The binder covers a small face of the target, the DAHP synthase ferredoxin-like domain-containing protein from bacteria, made up of several β-strands, their adjoining loops and part of a helix. The binder is a 126-residue nanobody. No measurements enter this account; every structure and outcome is predicted.

Target sequence: MLIVMKKGAGEEQLRQVKQYLVDHDFDFHQSTGANRTIIGVIGDTETVNCDELEAQDGVHVIFKIPEEK

Starting nanobody: QVQLVESGGGLVQAGGSLRLSCAASGRTSSISVMGWFRQAQGKEREFVATILLDVDNPYYTNSVKGRFTISRDDATNTVYLQMNSLKPEDTAIYYCAAAKSRKTIDVASEKSYDYWGQGTQVTVSS

Structure prediction before any mutation:
Amino acid sequence: MLIVMKKGAGEEQLRQVKQYLVDHDFDFHQSTGANRTIIGVIGDTETVNCDELEAQDGVHVIFKIPEEK
Amino acid sequence: QVQLVESGGGLVQAGGSLRLSCAASGRTSSISVMGWFRQAQGKEREFVATILLDVDNPYYTNSVKGRFTISRDDATNTVYLQMNSLKPEDTAIYYCAAAKSRKTIDVASEKSYDYWGQGTQVTVSS
């Protein structure tokens, strides 16, 4: 699962997404592409509540990707 | 409205290569994902490869990793599938597909894709 942040998303918006993942027992990897912050979710992403993640401030799009670890 | 036109299919011997092309036209600025699915005779259509246009990231089904490469040309709105080390099991109709921008996209699900090409036949002989 990739969470793509809006261009110009602030540190607080990013922190809230990361805290949400930690609170739900997910790990993550942060990277940058095309002036966007990208959060790769690590864990059993089939259990993720995408509606709650979509509602987080600063989230642009969530990609559900096959064979994530 | 977006239109997808595939090309590059054909007959090839096992171990050979083919390059598929998918040209997109119309209102392409709203497209977030482009990818390839395939359908073998008597089977359900299955995910092959996708490219996330917003971040230029490719993803592949396990059976084609290391053999197939998806790429794009932004100037021509064209996506390519380079298929190397082809096997008889790769024989199928290959479909290009595109998904409009939305909050969540399951890239391996057919239901995520709004636009489909006509399909191009790939036949790999032993």

Numbering is sequential along each chain, with no antibody scheme applied. At the start, the binder's CDR3 runs along target residues Ile62 to Lys64, pairing backbone to backbone, while CDR1 and CDR2 meet nearby hydrophobic side chains. All changes are in the binder, and each design is built on and compared with the template, the best sequence up to that point.

L52F/V55S is expected to weaken the complex greatly. In CDR2, Leu52 rests against target Phe63 and Val55 against target Val4 and Ile38, whereas the new design has no reliable placement. Crowding by phenylalanine or the loss of hydrophobic surface with serine could be responsible.

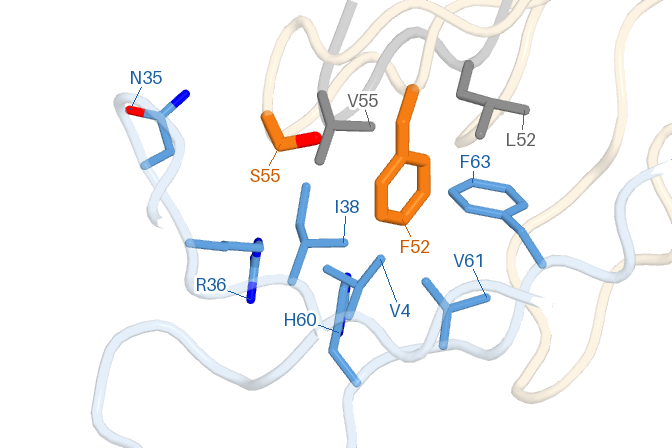
L52F/V55S near target Val4, Ile38 and Phe63, with old side chains gray, new ones orange and target residues blue. The close-ups each come from a single predicted structure, whose polar contacts are dashed; the text follows the consensus of the predictions, so the two can differ.

Upon V33F/T104I/I105L, the complex is predicted to form far less readily. Val33 of CDR1 and Ile105 of CDR3 both contact target Phe63, and Thr104 hydrogen-bonds to target Glu54. Isoleucine lacks that hydroxyl and the other changes reshape the hydrophobic contact, but the model is too uncertain to separate their effects.

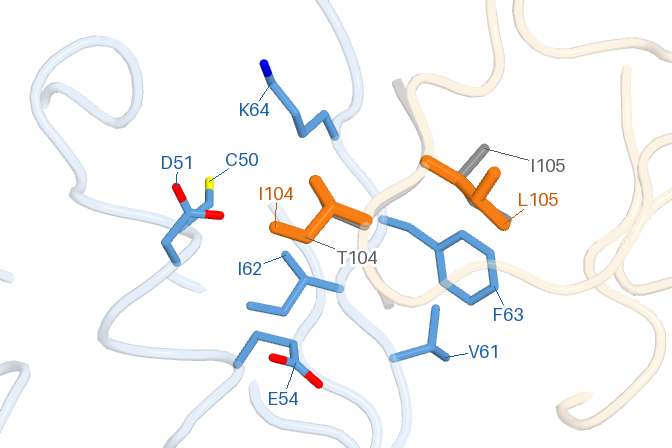
T104I/I105L near target Cys50, Glu54, Ile62 and Phe63.

Versus the template, V107I is predicted to bind about equally well. This CDR3 residue keeps its backbone bond to target Lys64 and its contacts with Phe63 and Ile65, and now reaches Pro66. Binder Thr104 loses touch with target Ile62, perhaps offsetting the gain.

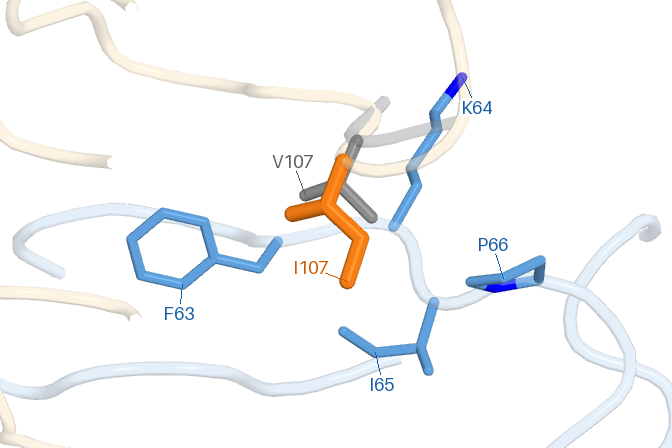
V107I beside target Phe63, Lys64, Ile65 and Pro66.

S32T/D54N/D106I is expected to weaken the complex severely. Ser32 of CDR1 and Asp54 of CDR2 only graze the target, while Asp106 of CDR3 lies against target Lys64. The design removes two negative charges, but it cannot be docked with confidence and the cause remains unclear.

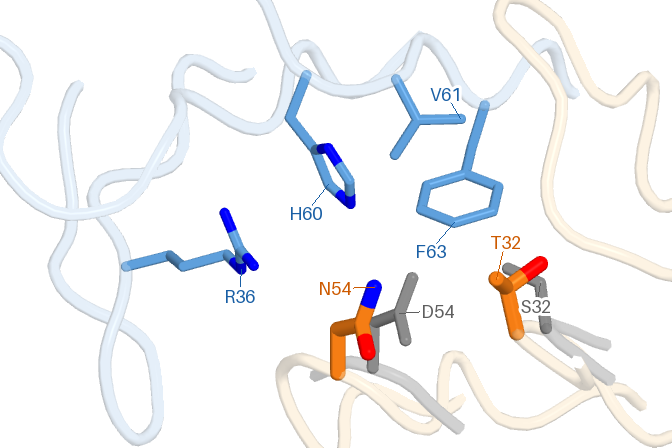
S32T/D54N near target Arg36, His60, Val61 and Phe63.

Upon K103G, the complex is predicted to form more readily, and this design becomes the template. Lys103 of CDR3 lies against target Glu54 and hydrogen-bonds to the backbone of target Val59; glycine keeps only the backbone pairing with target Ile62. The backbone of binder Thr104 now bonds to target Glu54, and binder Asp54 gains a salt bridge to target Arg36. Removing the side chain may let the loop settle more favorably.

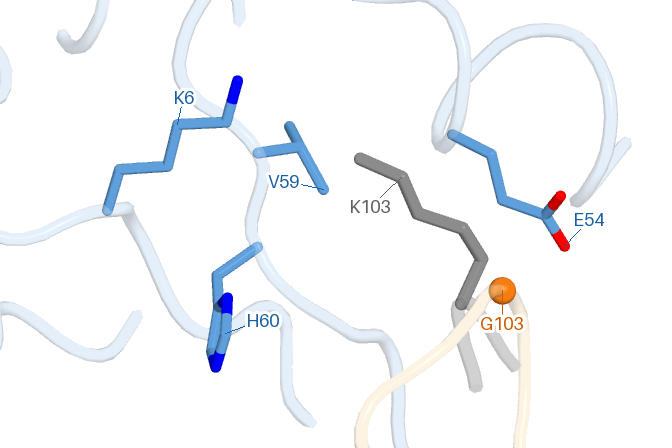
K103G near target Glu54, Val59 and His60.

Versus the template, Y59I/S101F/G103Y is predicted to bind about as well. Tyr103 meets target Glu54, and both newly gained polar interactions disappear. Phe101 of CDR3 may compensate by covering target His60 and Val61, which serine hardly engages. In CDR2, Ile59 trades target Leu2 for Pro66.

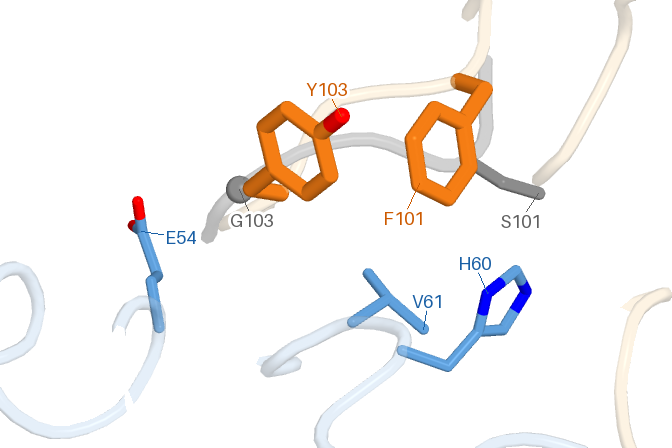
S101F/G103Y beside target Glu54, His60 and Val61.

Y59S/D106A is expected to leave the strength of the complex essentially unchanged. The smaller residues give up most of their contact, at position 59 with target Leu2 and Ile65 and at 106 with target Lys64, while binder Ser101 gains a hydrogen bond to target His60. Neither original side chain appears essential.

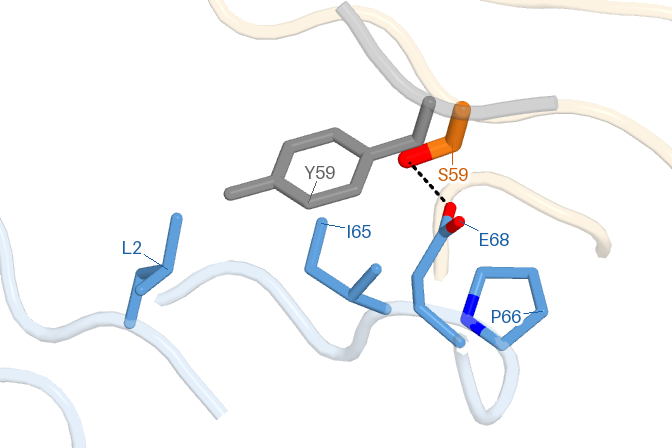
Y59S near target Leu2, Ile65 and Pro66.

Upon S101G/V107I, the complex is predicted to form more readily, and both changes are carried forward. Gly101 makes a backbone hydrogen bond to target His60, while Ile107 covers target Phe63, Ile65 and Pro66, as valine does in this template. The earlier neutral result for V107I points toward glycine, although that comparison used a different template.

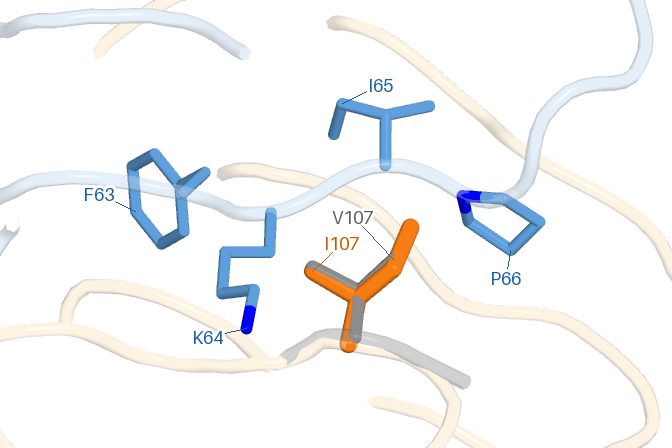
V107I against target Phe63, Ile65 and Pro66.

Versus the template, V55D/N57I/T104F is predicted to bind worse. Phe104 still contacts target Cys50, Ile62 and Lys64 but loses the hydrogen bonds to target Glu54. In CDR2, Asp55 puts a charge against hydrophobic target Ile38, and Ile57 remains peripheral. The lost bonds and the misplaced charge are both plausible costs.

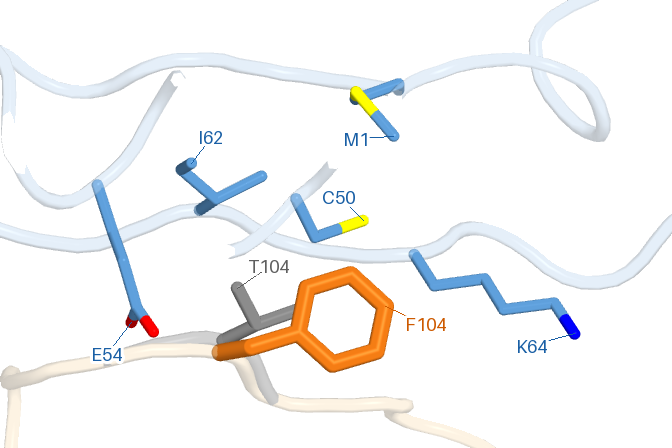
T104F among target Cys50, Glu54, Ile62 and Lys64.

S32R/R102I/I105V is expected to weaken the complex. Positions 32 and 102 make only marginal contact before and after. Val105 preserves the backbone pairing and the contact with target Phe63 but no longer reaches target Val61, suggesting that isoleucine's extra carbon is useful.

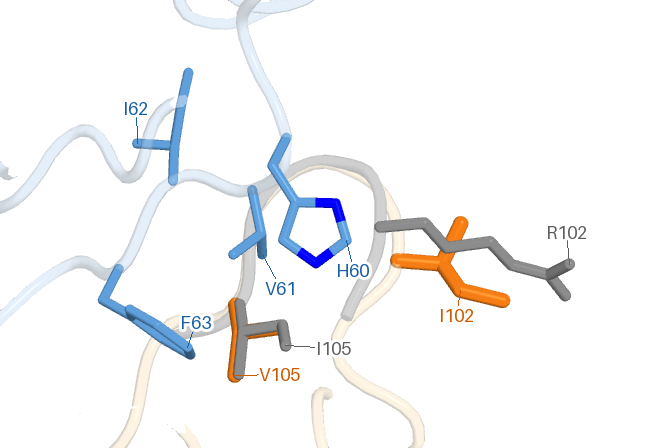
R102I/I105V beside target His60, Val61, Ile62 and Phe63.

Upon S32A/N57I/G103A, the complex is predicted to form much less readily. Ala32 and Ile57 offer little contact, like the residues they replace. Ala103 touches target Glu54, which loses its bond to the backbone of binder Thr104, and the salt bridge to target Arg36 also disappears. Even a methyl group may unsettle the loop, although the other changes could contribute.

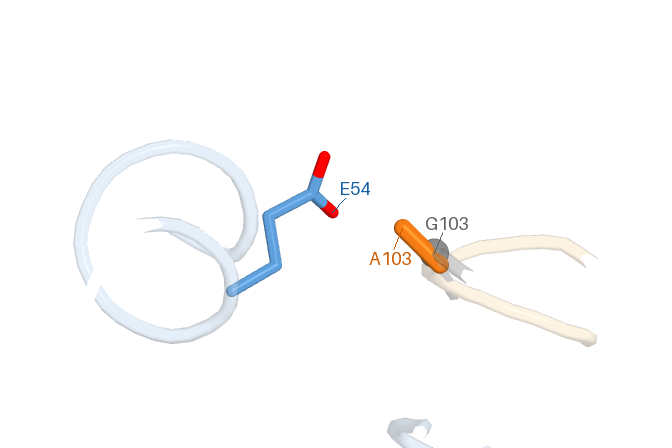
G103A next to target Glu54.

Versus the template, V33I/D54E/D106S is predicted to bind better, and it becomes the new template. Ile33 maintains contact with target Phe63, while Ser106 largely withdraws from target Lys64. The binder's new Glu54 keeps the salt bridge to target Arg36 and exchanges a backbone bond to target Ala34 for a hydrogen bond to His60. Its longer reach may help, but no change is isolated.

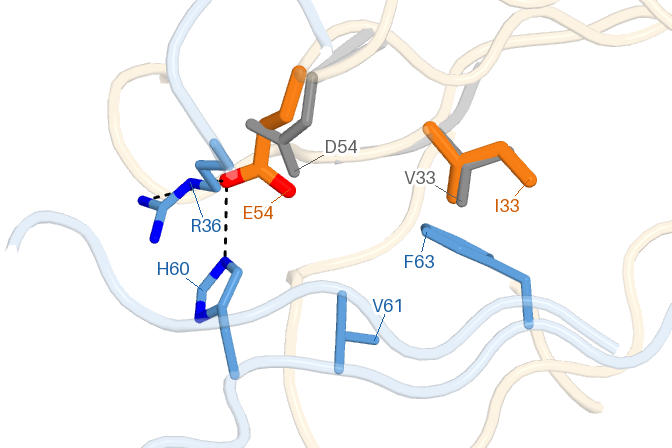
V33I/D54E near target Arg36, His60, Val61 and Phe63.

L52I/L53F is expected to leave the complex about as stable. Ile52 meets target Phe63 as leucine does, and position 53 stays off the interface. Binder Glu54 leaves target Arg36 and His60 for Val4, and binder Val55 gains target Leu2, so this part of CDR2 appears to have comparable alternative arrangements.

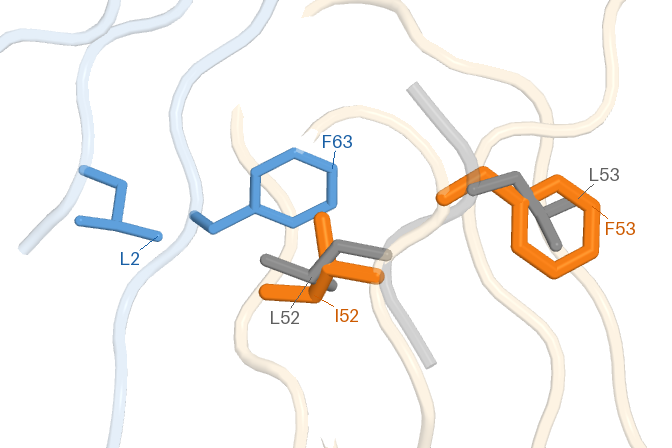
L52I/L53F near target Leu2 and Phe63.

Upon G101K/T104I/I107N, the complex is predicted to form far less readily. Lys101 loses the bond to target His60, and Ile104 loses those to target Glu54. Polar Asn107 retains its backbone pairing and touches target Ile65 but gives up Phe63 and Pro66. The decline probably reflects several losses along CDR3.

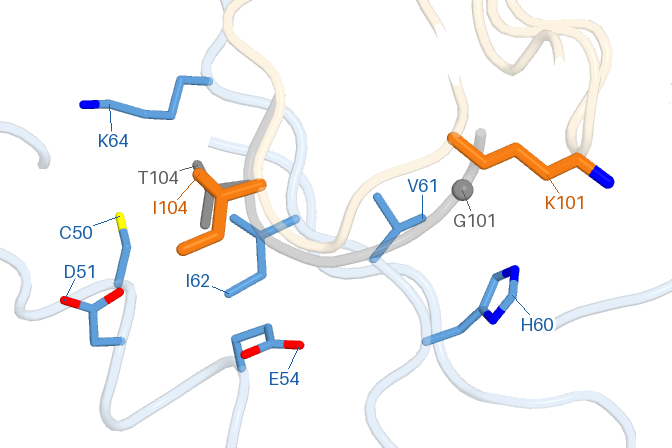
G101K/T104I near target Cys50, Glu54, His60 and Lys64.

Versus the template, S32T/L52I/K111E is predicted to bind about equally well. Thr32 makes firmer contact with target Phe63, Ile52 preserves its own, and the charge reversal at 111 in CDR3 lies outside the interface. Binder Glu54 swaps its bond to target His60 for bonds to the backbone of target Ala34, apparently an even exchange.

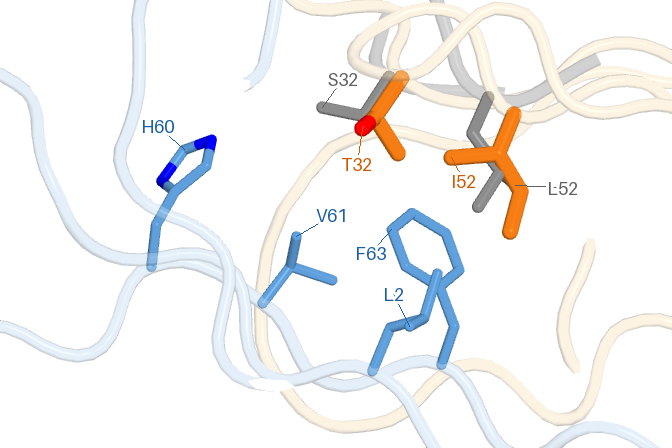
S32T/L52I near target His60, Val61 and Phe63.

E54D/G101L is expected to have little effect on the strength of the complex. Asp54 bonds to target His60 but loses the salt bridge to Arg36, and the backbone bond from binder Thr104 to target Glu54 also goes. Leu101 replaces glycine's hydrogen bond with side-chain contact on target His60 and Val61, which may compensate, as suggested for phenylalanine.

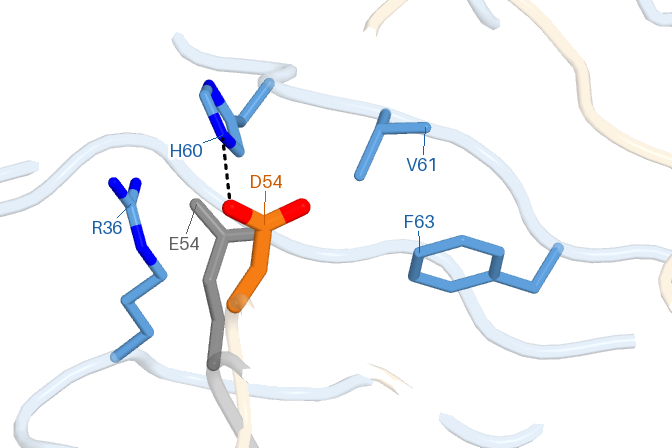
E54D near target Arg36 and His60.

Upon I107A, the complex is predicted to form less readily. The backbone bond to target Lys64 survives, but the contacts with target Phe63, Ile65 and Pro66 vanish, and framework Phe47 of the binder moves against Pro66. This single change indicates that backbone pairing needs the support of a substantial hydrophobic side chain here.

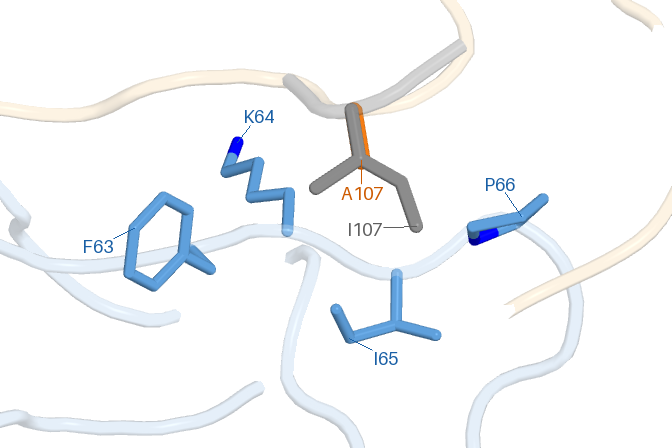
I107A beside target Phe63, Lys64, Ile65 and Pro66.

Versus the template, L52I/I105M/I107N is predicted to bind much worse. Ile52, tolerated earlier, and Met105 preserve the contacts at their positions, whereas Asn107 loses target Ile65 and Pro66. A polar amide on this hydrophobic patch is the likeliest cause, although flexible methionine may also suit the strand less well than isoleucine.

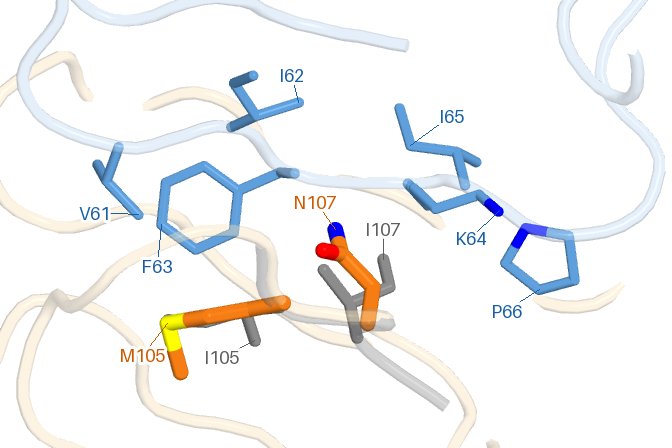
I105M/I107N along target Val61, Phe63, Ile65 and Pro66.

G103M is expected to weaken the complex greatly. Methionine lies against target Glu54, and neighboring binder Thr104 loses both its backbone bond to that residue and its contact with target Ile62. Every side chain tried at 103 coincides with the absence of this bond, suggesting steric interference. The size of the penalty is not fully explained, since the design carrying tyrosine holds level.

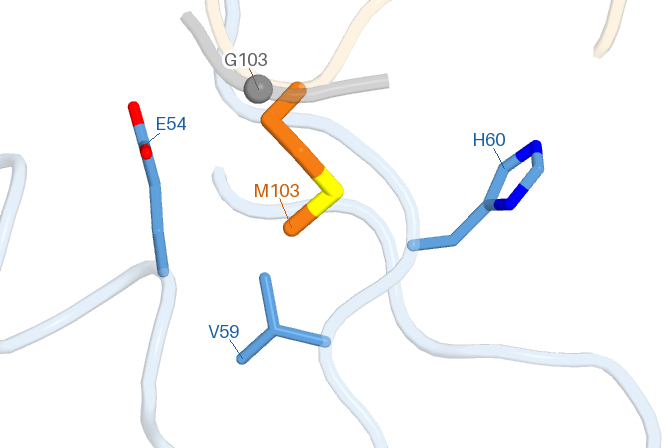
G103M near target Glu54, Val59 and His60.

The best design overall carries V33I/D54E/S101G/K103G/D106S/V107I. It is predicted to bind far better than the starting nanobody, and its interface is modelled with confidence.

Final nanobody: QVQLVESGGGLVQAGGSLRLSCAASGRTSSISIMGWFRQAQGKEREFVATILLEVDNPYYTNSVKGRFTISRDDATNTVYLQMNSLKPEDTAIYYCAAAKGRGTISIASEKSYDYWGQGTQVTVSS

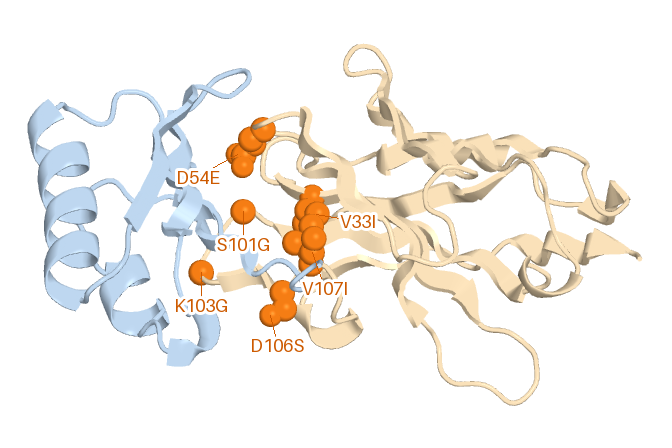
The whole final complex, with the target pale blue, the binder pale orange and side chains that differ from the start as orange spheres.

For this target, the predictions favor a CDR3 that pairs with the backbone of Ile62 and Lys64 and covers the adjacent hydrophobic surface. Isoleucine at binder position 105 spans target Val61 and Phe63, and isoleucine or valine at 107 covers Phe63, Ile65 and Pro66. Glycine is preferred at 103, apparently leaving room for binder Thr104 to hydrogen-bond to target Glu54. Aliphatic residues at binder positions 33 and 52 surround target Phe63, and another at 55 meets Ile38.

The margins are more permissive. An acidic residue at binder position 54 can engage target Arg36 or His60, position 101 accepts glycine or a large hydrophobic residue, and 53, 59, 106 and 111 tolerate the substitutions seen in level or improved designs. The predictions argue most directly against methionine at 103 and alanine at 107. With less certainty, because these changes come in combinations, they also disfavor alanine at 103, asparagine at 107, loss of the hydroxyl at 104, replacement of Ile105 and polar residues at 55.